Designing a minibinder against a small ubiquitin-related modifier

The binder covers the edge of a sheet, the helix beside it and a nearby loop on the target, a small ubiquitin-related modifier (SUMO) from Lophotrochozoa. The structures and outcomes described here all come from computation, and none is measured.

Target sequence: MTDKETKDVKPNTDHVNLRVSNQDGSSVTFKIKKHASLKKLMNAYCAREGIDMNAVKFRFDGVPLNPEDTAADLNMEDDDTIDVFQNQTGGGLVEAC

Starting binder, 93 residues: SPNLNNVSKADILAIFERLGPVLGDVYDYLQELKRQGHPKFRRLRAPFRAIQDAIDVVPLPDDKRERRETYLTLERHLRTAQRLRAEARRLAQ

The two are predicted to dock like this:
């Protein structure tokens, strides 16, 4: 009775290596499960760098990343790069809040 | 086994690759316990899921100390997964 088993893939074959690169030229590589939400990667990067997730934007191939997408959804492959941009430099306290 | 004073990114990847097959075995035994309606199924599933969640994202850092910490964390996960495999196998008979 497994019309849609949520498990269909071996855990150790489902990861991809993604590089996260900022505008300063610094990068960090993460191994992420292809079907894990990219929000997990974004959170891990921000926590490691000590930055607020709301202070940055993530892009892949020039397109803003949806945190609900996965590497599999976007057909990301090993050594693909996600770009990080800080967007709070232009008087962020005046904006919206 | 690597030199813990100088863990490489390759060492992290190697221990990560060892973890995968063990978790695959745990998964298979858990599916059998689930099929049996075994009363300990959920108790074993919880730590298995915790390991899977913990390794959804694994850093490969340039900092040597950070690489050592990452490796030791994965080693702890491997030991836990091996223990889960043995227990799940025993219960599934």

At the start, a short binder strand and its flanking loops run alongside target residues T29 to K33, joined to them by backbone hydrogen bonds. Binder V57 sits against target F30, I32, K40 and L41, while the binder's first helix reaches target P11, H15 and K31. Each variant changes the incumbent, the best design so far, and is compared with it.

1. What happens with D56W? Binder D56, in the loop before the strand, forms salt bridges with target K33 and K40, lies against A36 and shares a backbone hydrogen bond with K33. Result: Predicted affinity falls sharply, and the model cannot place the binder with confidence. There are no reliable new contacts to read, but a bulky, neutral ring is probably a poor substitute for a small acid between two lysines. The starting design stays.

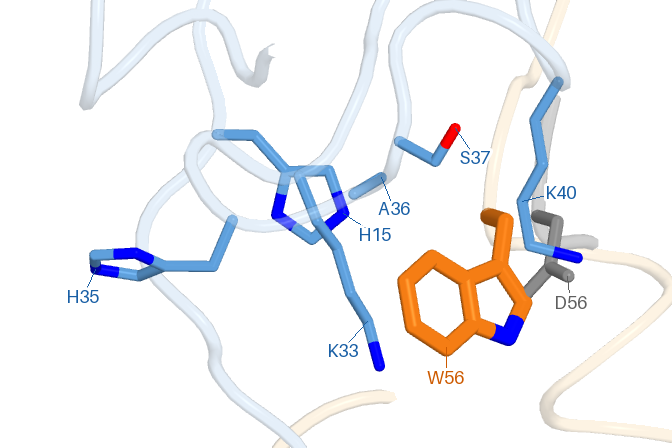
D56W beside target K33, A36 and K40, with the old side chain in gray, the new one in orange and target residues in blue. Dashes in these pictures mark polar contacts in a single prediction; some don't hold up in repeat predictions, and the text doesn't count them.

2. How does D56Y fare? It replaces the same binder aspartate, partner of target K33 and K40, with a smaller ring that carries a hydroxyl. Result: This is a far poorer predicted binder, again with no dependable placement. A hydroxyl can make hydrogen bonds but supplies no negative charge, which may be what the lysines need. The change is dropped.

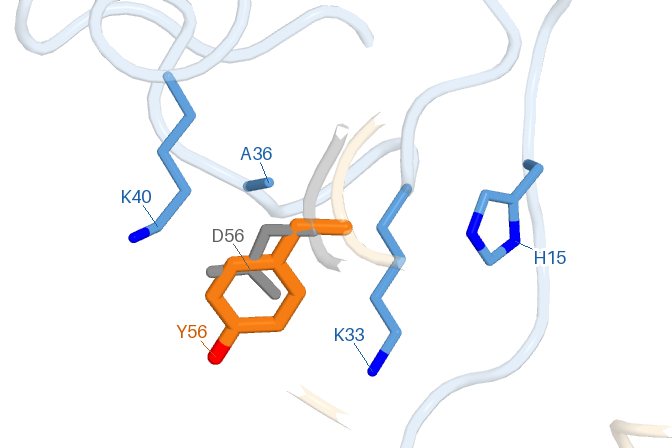
D56Y with target H15, K33, A36 and K40.

3. What does F16Y+R43I do? Binder F16, in the first helix, rests against target H15 and K31; R43, in the second, has no lasting contact with the target. Result: Computed binding goes up. Y16 keeps both contacts and adds a hydrogen bond to H15, while I43 stays clear. Elsewhere, binder Q52 meets target P11 and binder D53 pairs with target K40, though binder I55 loses its backbone hydrogen bond to H15. The added hydroxyl plausibly suits the polar histidine, but neither change is tested alone, so the credit cannot be assigned. Both are carried forward.

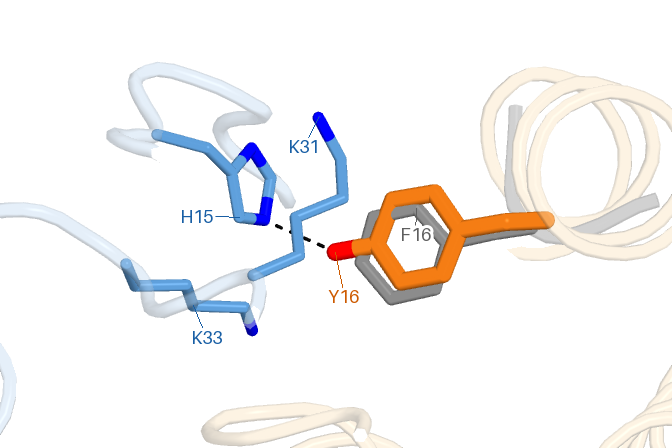
F16Y near target H15, K31 and K33.

4. Does P21D make a difference? Binder P21 lies in the first helix and makes no regular contact with the target. Result: The variant scores above the incumbent and replaces it. D21 makes no regular contact either, so the interface does not explain the gain. Removing a proline may steady the helix, or the added negative charge may suit a lysine-rich surface.

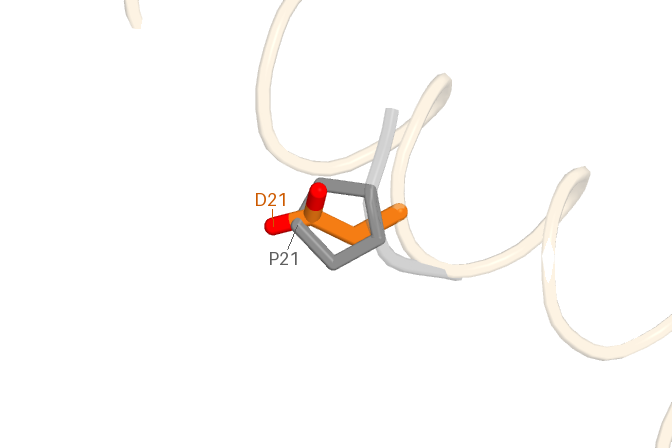
P21D, with no target residue near enough to be drawn.

5. What comes of G20M? Binder G20, also in the first helix, has no side chain and no persistent target contact. Result: The change is predicted to impair binding. M20 reaches P11 and N12 in the target's loop, yet the extra contact does not pay. Perhaps a long side chain crowds a place where the loop needs room. Glycine stays.

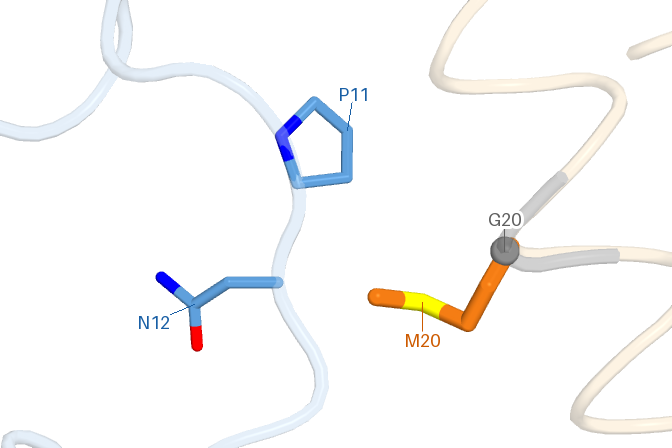
G20M next to target P11 and N12.

6. And G20M+I55N? The same free glycine is changed along with binder I55, which only grazes target K33 from the second helix. Result: Predicted affinity falls. M20 now touches target T13, and N55 still only grazes K33. Binder Y16 loses its hydrogen bond to target H15, and binder R45 and Q52 lose contact with target D8 and P11, respectively. This suggests a disturbed fit along the loop, but since G20M is unfavorable alone, the effect of I55N is unclear. Neither is kept.

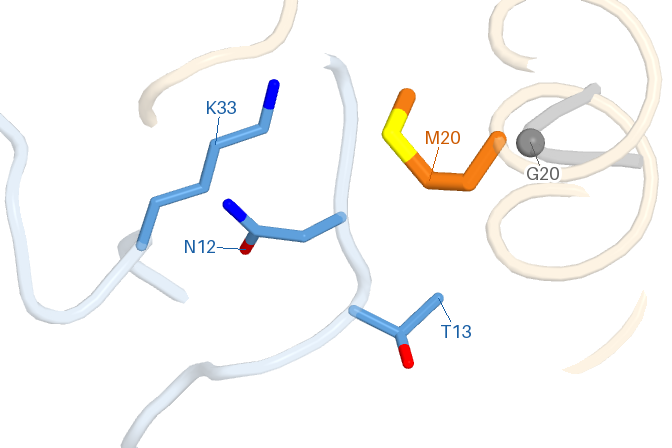
G20M in the variant that also carries I55N, with target N12, T13 and K33.

7. What about G20M+R90E? Here the second change reverses a charge in the binder's third helix; neither G20 nor R90 is in sustained contact with the target. Result: The pair scores below the incumbent and is set aside. M20 again lies against target P11 and N12, and E90 makes no lasting contact. The methionine is the likelier cause, given its showing alone.

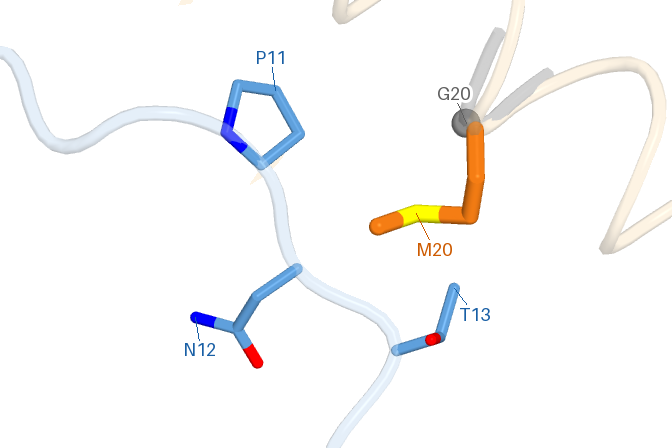
G20M in the variant that also carries R90E, with target P11, N12 and T13.

8. How does G24D compare? Binder G24, one helical turn beyond G20, just brushes target P11. Result: Computed binding is essentially unchanged. D24 touches target N12 and forms a hydrogen bond with it, but an exposed bond may gain little over the bonds to water it replaces. The incumbent stands.

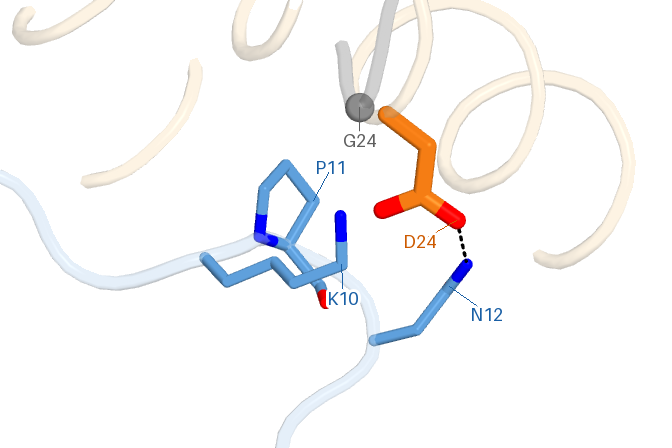
G24D beside target K10, P11 and N12.

9. What is the effect of L13E? Binder L13, in the first helix, leans on target K31. Result: The variant is a better predicted binder and becomes the incumbent. E13 forms a salt bridge with K31 and a hydrogen bond with target N17. Binder I55 also settles against target K33, while the bond from binder Y16 to target H15 disappears. Leucine can offer the lysine only nonpolar contact, so the gain probably comes from matching its charge and engaging the neighboring amide.

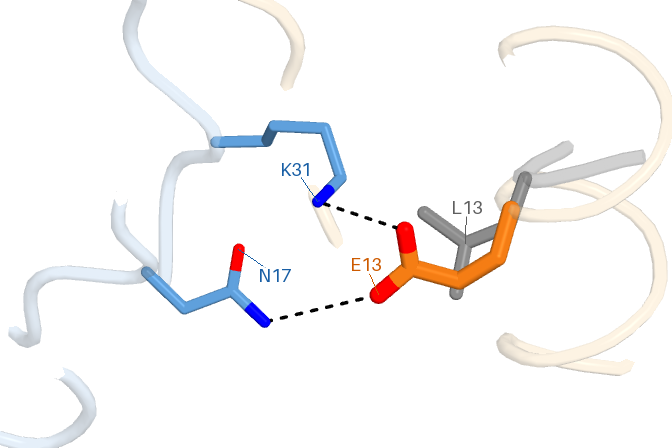
L13E with target N17 and K31.

10. Where does R42N+D56Y lead? Binder R42, in the second helix, has no stable target contact, whereas D56 still bridges target K33 and K40. Result: Computed binding goes down steeply. N42 stays out of contact. Y56 keeps the backbone bond to K33 and touches A36 and K40, but both salt bridges are gone. Binder Q52 trades its hydrogen bond with target K33 for one with the backbone of V9, and binder D53 and I55 lose their contacts with K40 and K33. Together with the earlier D56Y variant, this points to position 56 as the likely cause. Both changes are discarded.

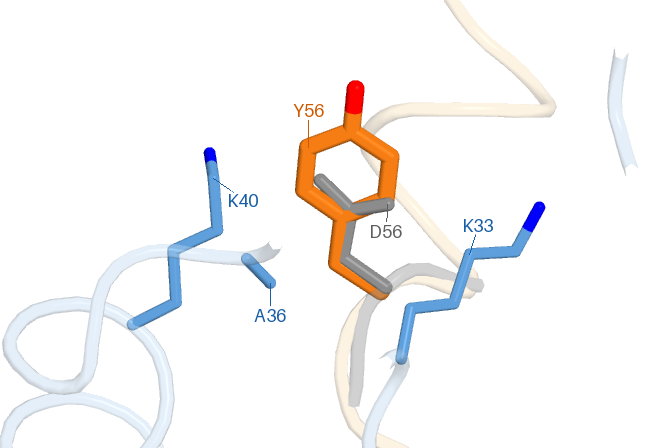
D56Y in the variant that also carries R42N, with target K33, A36 and K40.

11. What does Q31R+V58W bring? Binder Q31, in the first helix, lightly touches target D8, and binder V58, in the strand, shares a backbone hydrogen bond with target K31. Result: The pair is predicted to impair binding severely. R31 has no steady partner, and W58 keeps the backbone bond. Binder Y16 regains its bond to target H15 and V57 reaches target A44, but binder Q52 and I55 both lose target K33. Tryptophan's bulk may shift the strand, though the two changes cannot be separated. Neither is adopted.

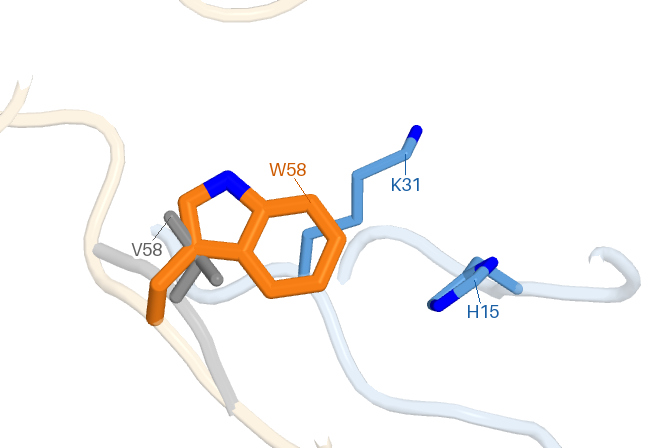
V58W in the variant that also carries Q31R, with target H15 and K31.

12. How does Q31E+R45K turn out? Binder Q31 skims target D8, while binder R45, in the second helix, lies against D8 and forms a salt bridge with target D3. Result: Predicted affinity holds about level. E31 makes no lasting contact, K45 pairs with D8 instead of D3, and binder D53 loses its bridge to target K40. Either basic residue seems able to serve this acidic stretch. The incumbent is retained.

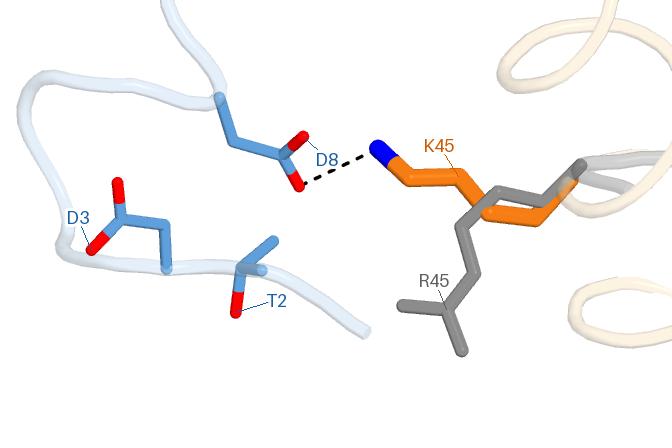
R45K in the variant that also carries Q31E, with target T2, D3 and D8.

13. What does G20M do now that E13 is in place? In this incumbent, binder G20 makes faint contact with target P11. Result: Computed binding goes down. M20 spreads across target P11, N12 and T13; binder Q52 gains a backbone hydrogen bond to target K33, and I55 comes away from that lysine. Crowding at the loop remains a plausible explanation, and glycine is kept.

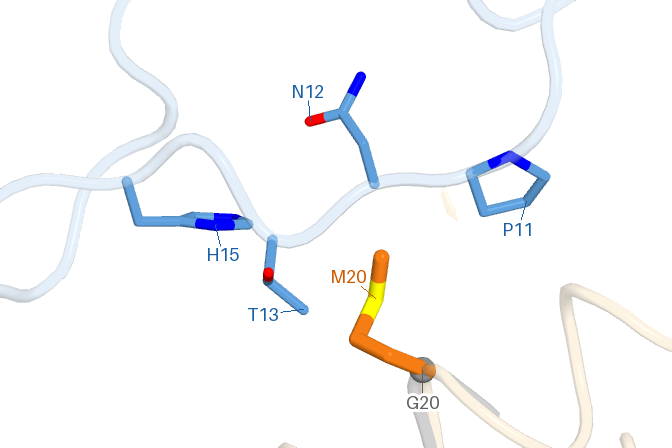
G20M with target P11, N12, T13 and H15.

14. What follows from P59Y+E66Q? Binder P59, in the strand, rests on target F30, and binder E66, in the third helix, forms a salt bridge with target R48. Result: The variant scores far below the incumbent and is rejected. Y59 touches target V28, F30 and R48, but the neutral Q66 loses its hold on R48. The missing charge pair, a large ring in place of a compact proline, or both could be responsible.

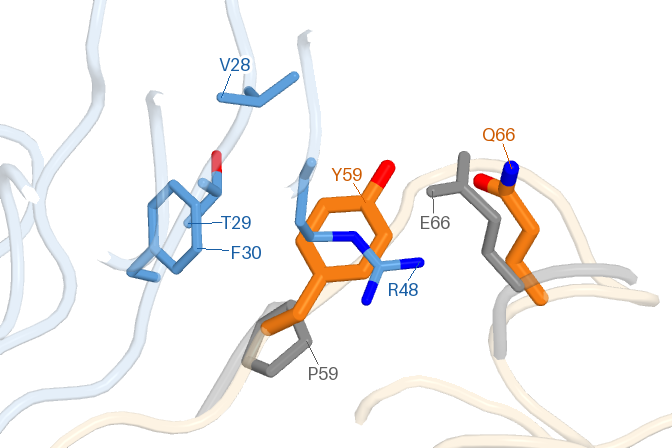
P59Y+E66Q with target V28, T29, F30 and R48.

15. How does G24D behave alongside E13? Binder G24 still sits at the very edge of contact with target P11. Result: The variant scores about even with the incumbent, which stays. D24 touches target N12 and hydrogen-bonds to its backbone, and binder E66 lies closer against target R48. Binder Y27 and I55, however, lose contact with target V9 and K33, respectively, so gains and losses may cancel.

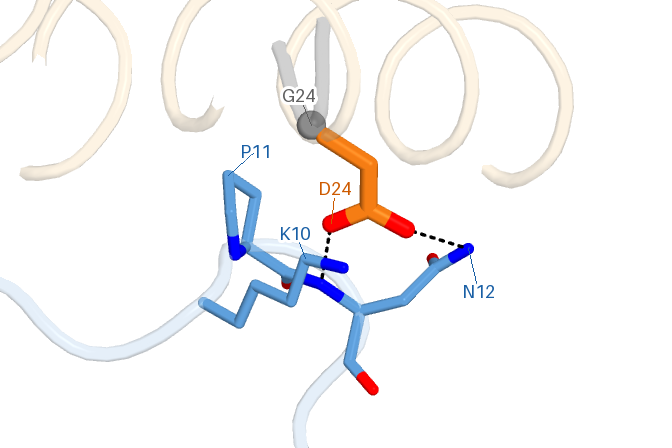
G24D near target K10, P11 and N12.

16. What happens with R45N+V58D? Binder R45 pairs with target D3 and touches D8, and binder V58 is bonded through its backbone to target K31. Result: Predicted affinity falls a long way. N45 has no steady contact, while D58 keeps the backbone bond. Binder V57 reaches target A44, but the salt bridges from binder R49 to target D8 and from D53 to K40 vanish. Losing a positive charge by the acidic stretch could hurt, as could replacing valine, which favors strands, with aspartate, which does not. Neither change is isolated, and neither is kept.

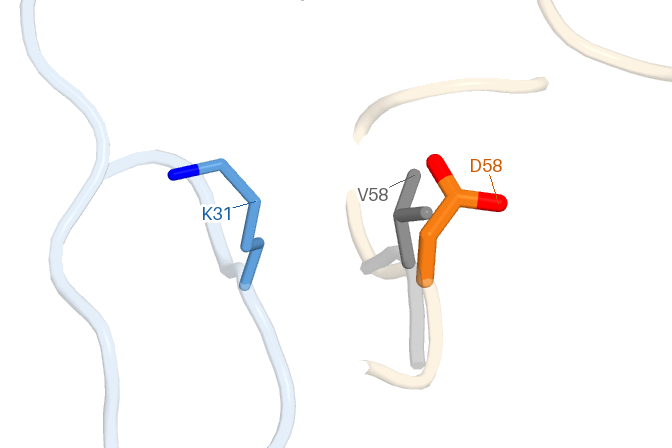
V58D in the variant that also carries R45N, with target K31.

The best design overall is variant 9, which carries L13E+F16Y+P21D+R43I. It is a far better predicted binder than the start, and its interface is modelled with confidence.

Final binder: SPNLNNVSKADIEAIYERLGDVLGDVYDYLQELKRQGHPKFRILRAPFRAIQDAIDVVPLPDDKRERRETYLTLERHLRTAQRLRAEARRLAQ

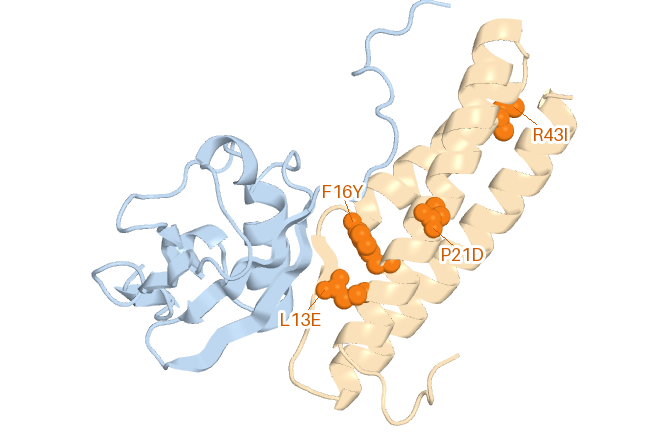
The final complex, with the target in pale blue, the binder in pale orange and the side chains that differ from the start as orange spheres.

What does this target want from a binder? The predictions favor a paired strand surrounded by complementary charges. Binder positions 56, 58 and 60 make backbone hydrogen bonds to target K33, K31 and T29. Compact nonpolar residues accompany them, with V57 against target F30, I32, K40 and L41, and P59 on F30. Acids face the target's basic residues: D56 between K33 and K40, and E13 at K31, where it also bonds to N17. These two have the most direct support from single changes. Binder D28, D53 and E66 add modelled bridges to target K10, K40 and R48.

At the target's acidic D3 and D8, the predictions favor basic side chains such as binder R45 and R49, with lysine apparently tolerated at 45. Binder L23, Y27, F48 and Q52 gather around target P11, and Y16 lies against target K31. Aspartate is preferred over proline at binder position 21, although it makes no steady contact.

The predictions argue against large aromatics at binder position 56 and methionine at 20. More tentatively, since these changes come only in pairs, they discourage replacing V58 or P59 and removing the charge from R45 or E66. Extra contacts alone do not ensure better computed binding, as both M20 and D24 show.